# Fitting a minibinder to gamma-glutamylcyclotransferase

An arginine sits at the heart of this site on a gamma-glutamylcyclotransferase from Pseudomonadota. It offers a binder two kinds of chemistry: a positively charged tip and a hydrocarbon stem. Facing it is a 63-residue minibinder with three helices and a short tail.

Target sequence: MTRSRYLAYGSNMWPRRIELRLGPCEVVGVASLNGYALRFHKRGGDGSGKCDAFHTASPADSLYGVVYSLTQAQRDLLDDFEGPGYASRDVPVRTRSGMLTAYVYVAKAGHVAAGLQPFSWYKSIVEAGARTHNLPVHYIERIATVRASPDPDTDRDSHHLAMLDKDIIGGAYR

Starting binder: DYVDEAREEMAKVFKAMRENGSKEELKKRLEEIIEEFKKKGITKEEYKDFIQLMWMFLIPGNV

Structure prediction before any mutation:
């Protein structure tokens, strides 16, 4: 059985989200990808900015995330979900146990735009995933400073905000 | 359990409509699936999971 290592750096870092989507996933661990920076400039179909692993080629930049080990079926389904606006790229990532190869989704050039903002619920989910996995505090604080917009779709906004309520989750991820 | 069943049904609809369906039509079909499970009697937690599943199928960029 061929398995793929997947570097999640957006909302898929939150374990409940990826497990709802794909079923149980094996977590390999926290990882960093040098020469990349997190951007929220991938064009969403709803007018918002979505996450991108932006290749800066600067040794001063690192993208943090979580590596999952996926089955082929899980990989195929995830490729379908992320759609044609992303391409996958094999990259070397640093974990506590050393370097390993994982794939990461990168926004295609025709699908990025300047001036986009994430919806506030989307940014909050990315933050929640980062906090859950104890990504570096400085990295989390930088995500927190990203400007976000309220989602004009009030049902979508309220549903996602309600899903982030710790009382609803019952403290399962403390 | 019902969450696994709902995921499988939603995935089938998503794959069938991915290239040729509108987002509005896809959302309506996914909402119909949720309503079918509600008729069977689901918990509040299952309902929240189904709503989250629906939005995850509708919104790429979860990377």
């Amino acid at each position: 059985m061929t398995r793929s290592r997947y570097l999640a750096y957006g909302s898929n870092m939150w374990p409940r989200r990826i497990e709802l989507r794909l079923g149980p996933c094996e977590v390999v661990g926290v990882a960093s990808l040098n020469g990349y920076a997190l951007r929220f400039h991938k064009r969403g179909g709803d007018g918002s900015g979505k996450c991108d692993a932006f290749h800066t080629a600067s040794p001063a930049d690192s993208l943090y995330g979580v590596v999952y080990s996926l089955t082929q079926a899980q990989r195929d389904l995830l490729d379908d979900f992320e759609g044609p606006g992303y391409a996958s790229r094999d990259v070397p990532v640093r974990t506590r146990s050393g370097m390993l190869t994982a794939y990461v989704y990168v926004a295609k050039a025709g699908h990025v735009a300047a001036g986009l903002q994430p919806f506030s619920w989307y940014k909050s989910i990315v933050e929640a995933g980062a906090r859950t996995h104890n990504l570096p505090v400085h990295y989390i604080e930088r995500i927190a400073t990203v400007r976000a917009s309220p989602d004009p779709d009030t049902d979508r906004d309220s549903h996602h905000l309600a899903m982030l309520d710790k009382d609803i989750i019952g403290g399962a991820y403390r | 359990d019902y969450v696994d069943e709902a995921r499988e049904e939603m995935a089938k609809v998503f794959k069938a409509m991915r290239e040729n369906g509108s987002k509005e039509e896809l959302k309506k079909r996914l909402e119909e699936i949720i309503e079918e499970f509600k008729k069977k009697g689901i918990t509040k937690e299952e309902y929240k999971d189904f709503i989250q599943l629906m939005w995850m199928f509708l919104i790429p960029g979860n990377v």

That arginine is the target's R21. The binder's third helix runs past it and target L20, H159 and M163, while the first helix meets target D80 and the tail reaches target Y9 and E82.

Each trial changes the incumbent, the best design so far. All structures and outcomes here are computed, and none has been confirmed by experiment.

## Trial 1: M56→E/G61→N

Binder M56 rests against target R17, L20 and R21, and the backbone of G61 hydrogen-bonds to target E82 and Y122. With both changed, predicted binding is greatly weakened, and the starting design stays.

The variant has no reliable pose. Glutamate may fit poorly where methionine packed, or the tail may need glycine's flexibility.

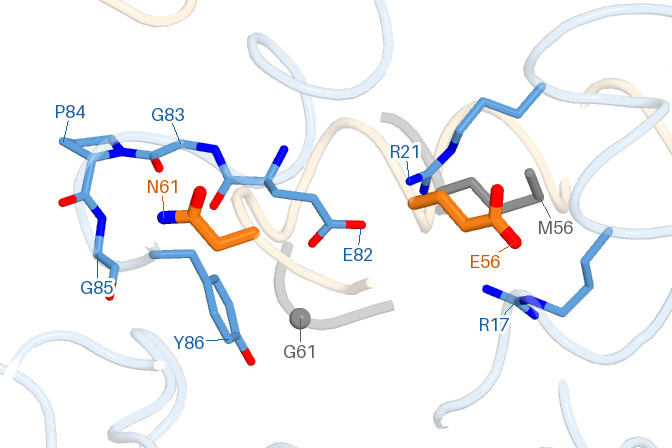
G61→N and M56→E laid onto the earlier pose, with old side chains gray, new ones orange, and target residues including R17, R21 and E82 blue. Only one of the repeated predictions is pictured each time, with dashes for its possible hydrogen bonds; some don't hold up in repeat predictions, and the text doesn't count them.

## Trial 2: F14→M/K15→E/K48→N

Binder F14 lies against target D80 and F81, K15 grazes target L77 and D80, and K48 meets target M163. Placed in the incumbent, these changes leave predicted binding about where it was and are not kept.

M14 and E15 make no lasting contact, and N48 only brushes target H159. The original contacts appear dispensable.

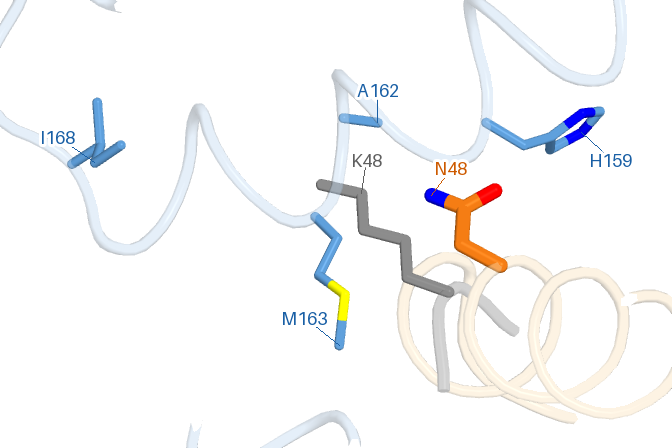
K48→N beside target H159, A162 and M163.

## Trial 3: R7→H/R18→N/M56→E

Binder R7 hydrogen-bonds to the backbone of target L20, R18 forms a salt bridge with target D80, and M56 covers target R17, L20 and R21. The changes are predicted to make the design bind far worse, and are dropped.

No dependable pose emerges. M56→E, shared with trial 1, is a natural suspect, though losing either arginine could also matter.

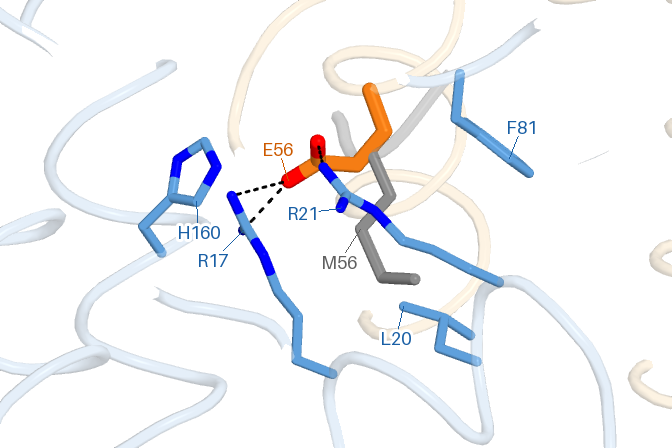
M56→E among target R17, L20, R21 and F81.

## Trial 4: R18→H/Q52→R/L53→F

Binder R18 pairs with target D80, while Q52 and L53 both touch target L20, with Q52 also reaching target M163. On this prediction, the changes would make binding much weaker, so the incumbent stands.

The binder cannot be placed with confidence. Larger side chains may crowd target L20, and R52 would bring positive charge toward an arginine-rich helix.

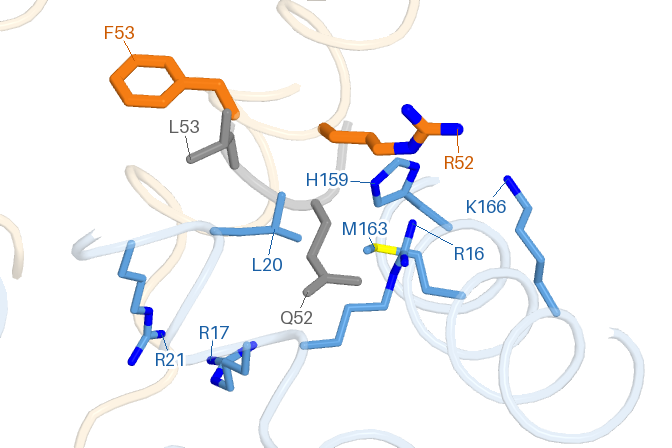
Q52→R and L53→F near target R17, L20 and M163.

## Trial 5: N62→S/V63→A

In the binder's tail, N62 hydrogen-bonds to target S11, N12, R17 and E82, and V63 nestles among target Y9, C51, E82, Y86 and Y105. In this variant, modelled recognition of the target is greatly improved, and it becomes the incumbent.

S62 hydrogen-bonds to target R17 and R21, and through its backbone to S11, E82 and Y122. A63 touches target Y9 and Y86 and pairs backbones with S11. Smaller residues probably let the tail settle into a better hydrogen-bonding arrangement, though neither change can be credited alone.

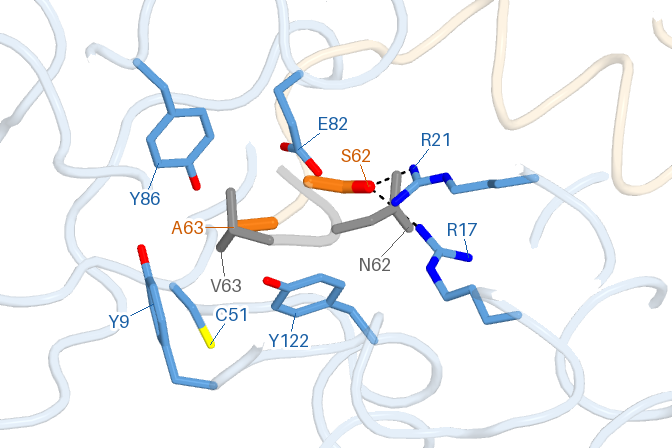
N62→S and V63→A with target Y9, R17, R21, E82 and Y86.

## Trial 6: V3→L/F14→L/F57→M

Binder V3 skims target L20, F14 leans on target D80, and F57 meets target F81. Predicted binding is sharply weakened relative to the incumbent, which stays.

There is no trustworthy pose to inspect. Since position 14 tolerated methionine, losing the ring at 57 is a plausible cause, but either new leucine could contribute.

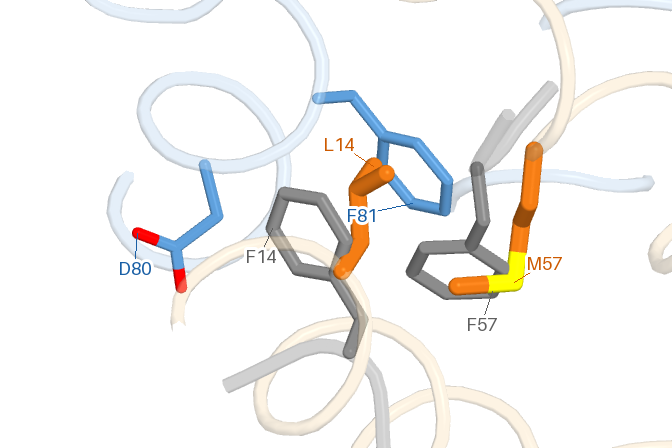
F14→L and F57→M beside target D80 and F81.

## Trial 7: V3→L/I51→V/I59→M

Binder V3 lies at the edge of target L20, I51 contacts target H159, and I59 touches target D46 and R156. In the incumbent, these changes shift predicted binding unfavorably and are discarded.

L3 and V51 keep the same partners, while M59 adds contact with target W121 and a backbone hydrogen bond to R21. The contacts do not explain the loss.

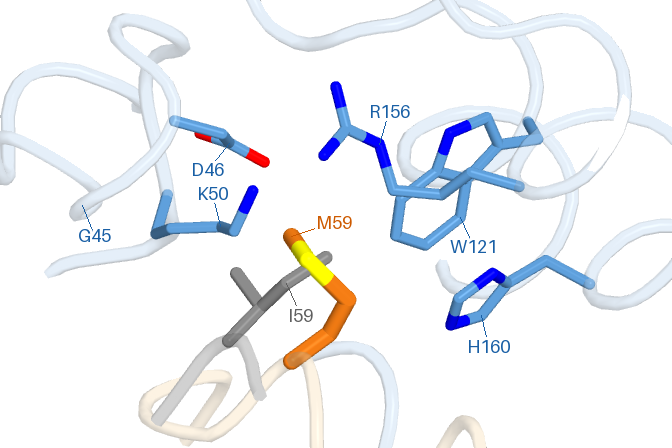
I59→M near target D46, W121 and R156.

## Trial 8: A11→Q/I51→Q/M56→D

Binder A11 just reaches target L77, I51 rests on target H159, and M56 spans target R17, L20, R21 and F81. The changes are expected to make the design bind better, and all three carry forward.

Q11 hydrogen-bonds to target D76 and D80 and lies against L77, while Q51 only grazes target H159. D56 forms a salt bridge with target R21 and still touches F81. The new polar contacts probably outweigh the lost packing. Aspartate's shorter reach may suit this spot better than the glutamate tried earlier, although neither was tested alone.

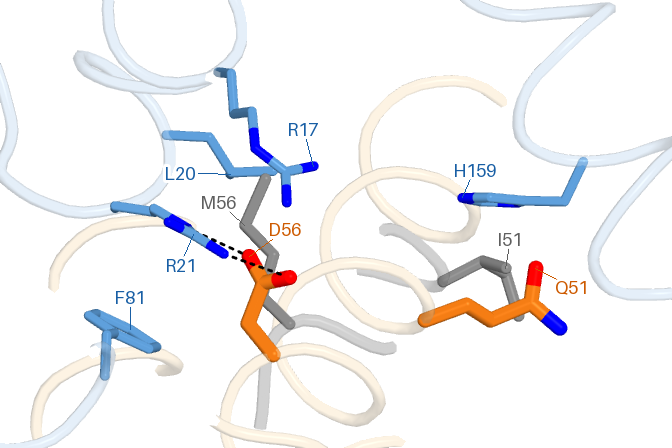
M56→D and I51→Q with target R21, F81 and H159.

## Trial 9: K48→N/Q52→L/W55→Y

Binder K48 now sits near a like charge, target K166. Q52 touches target L20 and M163 and hydrogen-bonds to H159 and H160, while W55 lies on target R156. On this prediction, the changes would make binding stronger, and the variant takes over.

L52 fits among the same four residues, N48 hydrogen-bonds to the backbone of target H159, and Y55 bonds to that histidine's side chain. Leucine likely suits this partly greasy hollow, with its neighbors supplying the hydrogen bonds. Removing the charge repulsion may also help.

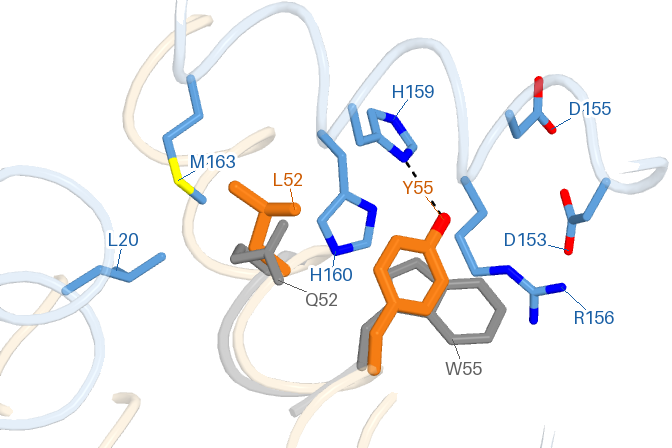
Q52→L and W55→Y against target L20, R156, H159, H160 and M163.

## Trial 10: F14→L/L52→N/F57→Y

Binder F14 touches target D80, L52 fills the hollow, and F57 contacts target L77 and F81. In this variant, computed recognition is poorer, and the incumbent holds.

L14 has no stable partner and Y57 loses target L77. N52 gains a hydrogen bond to the backbone of target H159 but lets go of L20. Reduced hydrophobic packing is the likely cost.

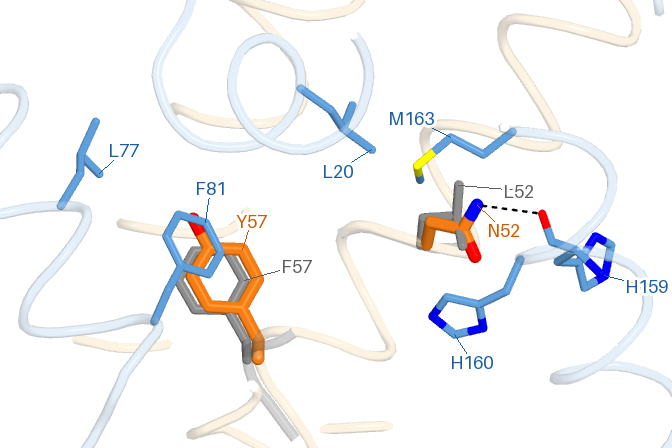
L52→N and F57→Y with target L20, L77, F81 and H159.

## Trial 11: R18→H/L52→S/D56→E

Binder R18 and D56 form salt bridges with target D80 and R21 respectively, and L52 sits among target L20, H159, H160 and M163. The prediction is for greatly weakened binding, so nothing is kept.

H18 loses its partner, and S52 offers only a hydrogen bond to target H159. E56 pairs with both target R17 and R21, which apparently cannot offset an emptied hollow. Its extra length may be a liability too.

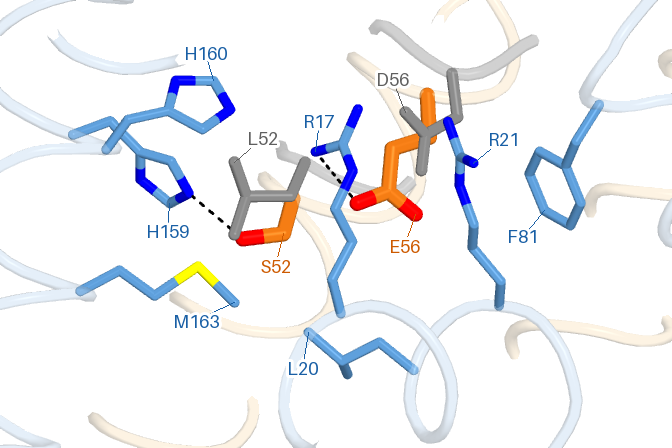
D56→E and L52→S near target R17, L20, R21 and H159.

## Trial 12: Q11→K/E45→Y/L52→F

Binder Q11 hydrogen-bonds to target D80, E45 pairs with target R16 and touches I169, and L52 occupies the hollow. Placed in the incumbent, the changes shift predicted binding steeply for the worse and are rejected.

K11 loses the hydrogen bond, and Y45 trades the salt bridge for packing against target R16 and Y173. F52 touches target R17 instead of H159, and binder Y55 loses its bond to that histidine. The ring may be too bulky for the hollow.

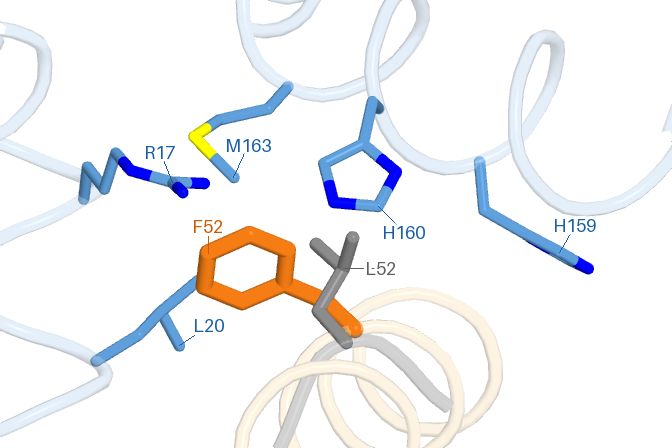
L52→F among target R17, L20, H159, H160 and M163.

## Trial 13: E45→L/L52→I/Y55→F

Binder E45 pairs with target R16, L52 lies between target L20 and M163, and Y55 hydrogen-bonds to target H159. As modelled, the changed design binds about as well as the incumbent, which remains.

I52 keeps leucine's partners and F55 keeps tyrosine's packing, while L45 merely brushes target L20. This suggests that filling the hollow matters more than the lost salt bridge or hydroxyl.

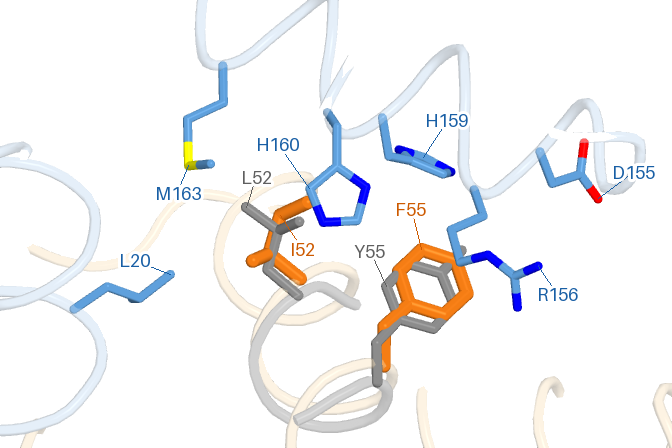
L52→I and Y55→F with target L20, R156, H159 and M163.

## Trial 14: Y47→R/Q51→H

Binder Y47 rests on target Y173, and Q51 on target H159. On this prediction, the changes would make little difference to binding, and they are not adopted.

R47 finds no regular partner, while H51 still touches target H159. The Y47 contact seems to contribute little.

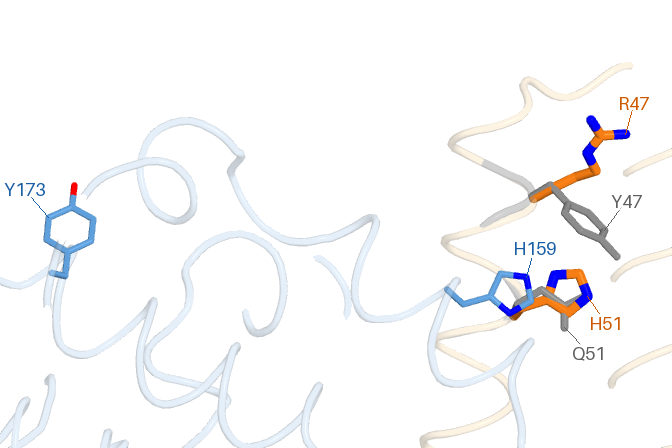
Q51→H and Y47→R beside target H159 and Y173.

## Trial 15: N48→S/L53→Y

Binder N48 hydrogen-bonds to the backbone of target H159, and L53 presses against target L20. Predicted recognition in this variant is far poorer than in the incumbent, which is retained.

S48 still bonds to target H159, and Y53 adds a hydrogen bond to the backbone of target L20. However, binder R7 loses its hold on target R21 and L77. A ring at 53, also present in trial 4, may displace neighboring contacts.

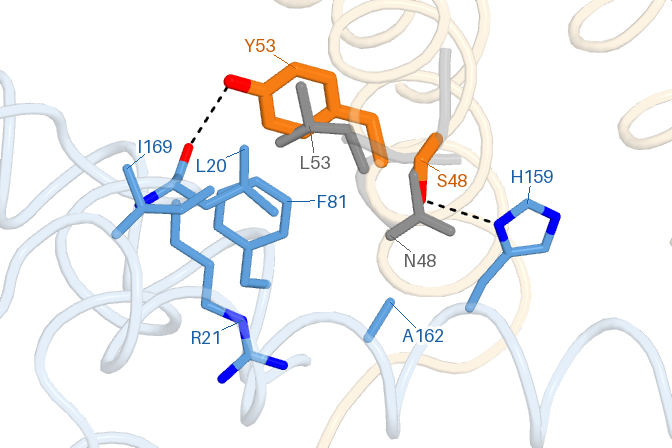
L53→Y and N48→S near target L20, R21 and H159.

## Trial 16: R18→E/K38→L/Q51→R

Binder R18 pairs with target D80, K38 touches target Y173, and Q51 meets target H159. Predicted binding is essentially unchanged, as is the incumbent.

E18 now faces a like charge in target D80, L38 makes no consistent contact, and R51 gains a salt bridge with target D155. Gains and losses may cancel, or these positions may carry little weight.

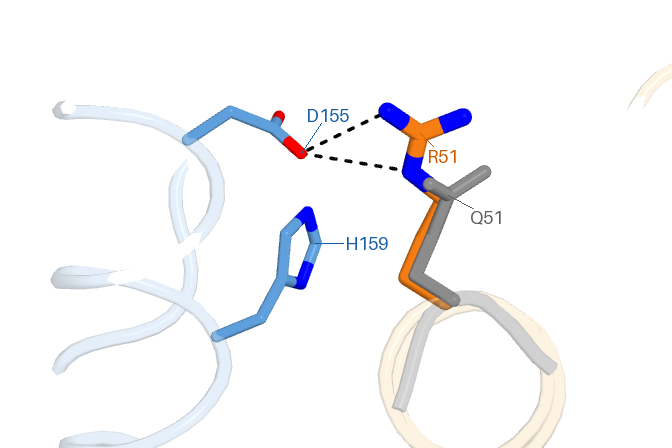
Q51→R beside target D155 and H159.

## Trial 17: R18→K/I59→K

Binder R18 holds its salt bridge to target D80, and I59 lies on target G45 and D46. Introduced into the incumbent, the lysines leave expected binding roughly where it was and are set aside.

K18 preserves the bridge, and K59 keeps its partners while hydrogen-bonding to the backbone of target G45. Elsewhere, binder D49 loses its bridge to target R16, possibly offsetting that gain.

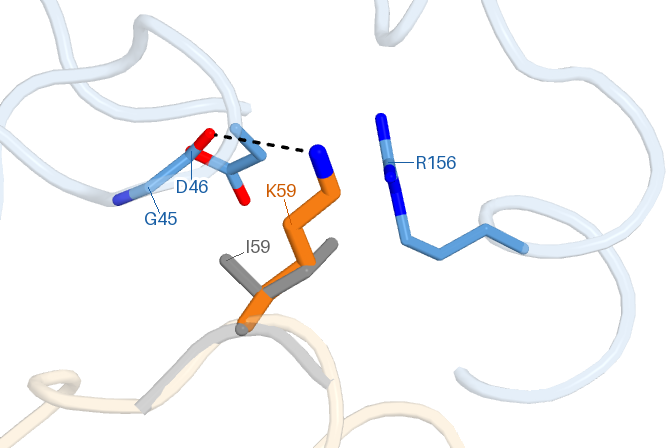
I59→K with target G45, D46 and R156.

## Trial 18: K44→F/P60→Y

Binder K44 contacts target Y173, while P60 lightly touches target K42 and the stretch from D80 to G83. The changes are predicted to make the design bind worse, and neither is kept.

F44 stays on target Y173, and Y60 settles against target F81, G83 and P84. These contacts give no clear reason, but proline's rigidity may help shape the tail.

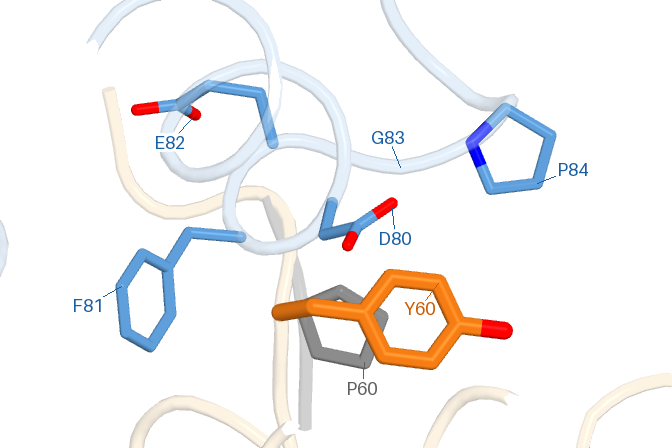
P60→Y near target F81, G83 and P84.

## Trial 19: K15→M/I42→V/L52→F

Binder K15 forms a salt bridge with target D80, I42 grazes target Y173, and L52 sits in the hollow. On this prediction, the changes would make binding much weaker, and the incumbent stays.

M15 loses the bridge and V42 has no persistent contact. As in trial 12, F52 reaches target R17 and leaves H159, and this time both binder N48 and Y55 lose their hydrogen bonds to that histidine. The repetition points to crowding at 52, without isolating it.

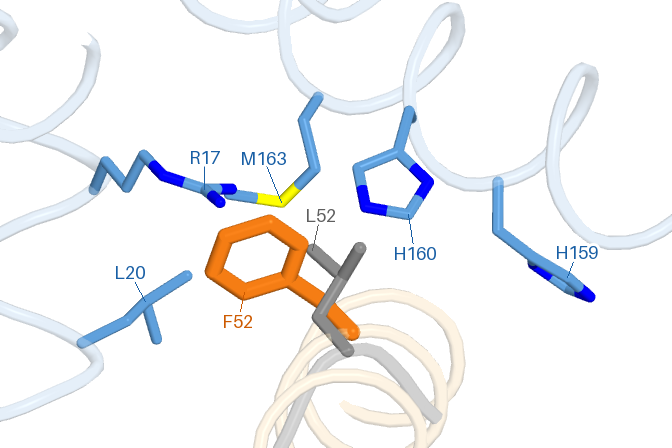
L52→F with target R17, L20, H159, H160 and M163.

## The resulting design

The best design comes from trial 9 and is predicted to bind far better than the start, with a confidently modelled interface. It combines the changes of trials 5, 8 and 9: A11→Q/K48→N/I51→Q/Q52→L/W55→Y/M56→D/N62→S/V63→A.

Final binder: DYVDEAREEMQKVFKAMRENGSKEELKKRLEEIIEEFKKKGITKEEYNDFQLLMYDFLIPGSA

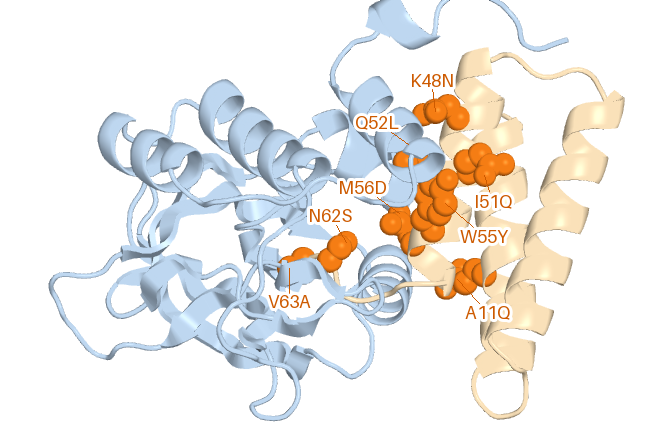
The whole final complex, with the target pale blue, the binder pale orange, and side chains that differ from the start as orange spheres.

## What this target wants

Because the changes came in groups, preferences at single positions are inferences. The predictions favor a tail ending in small residues, with binder S62 hydrogen-bonding to target R17 and R21 and A63 tucked against target Y9 and Y86.

On the binder's third helix, they favor leucine or isoleucine at 52, filling the hollow between target L20, H159, H160 and M163. Nearby, they favor leucine at 53, a short acidic aspartate at 56 facing target R21, and phenylalanine at 57 against target L77 and F81. Hydrogen bonds from binder R7, Q11 and N48 surround this core, while positions 45, 47, 51 and 55 appear more forgiving.

The predictions argue against aromatic, charged or small polar residues at binder position 52, rings at 53 and glutamate at 56, and more tentatively against replacing F57, P60 or G61. Overall, they favor side chains sized to their space over added contacts alone.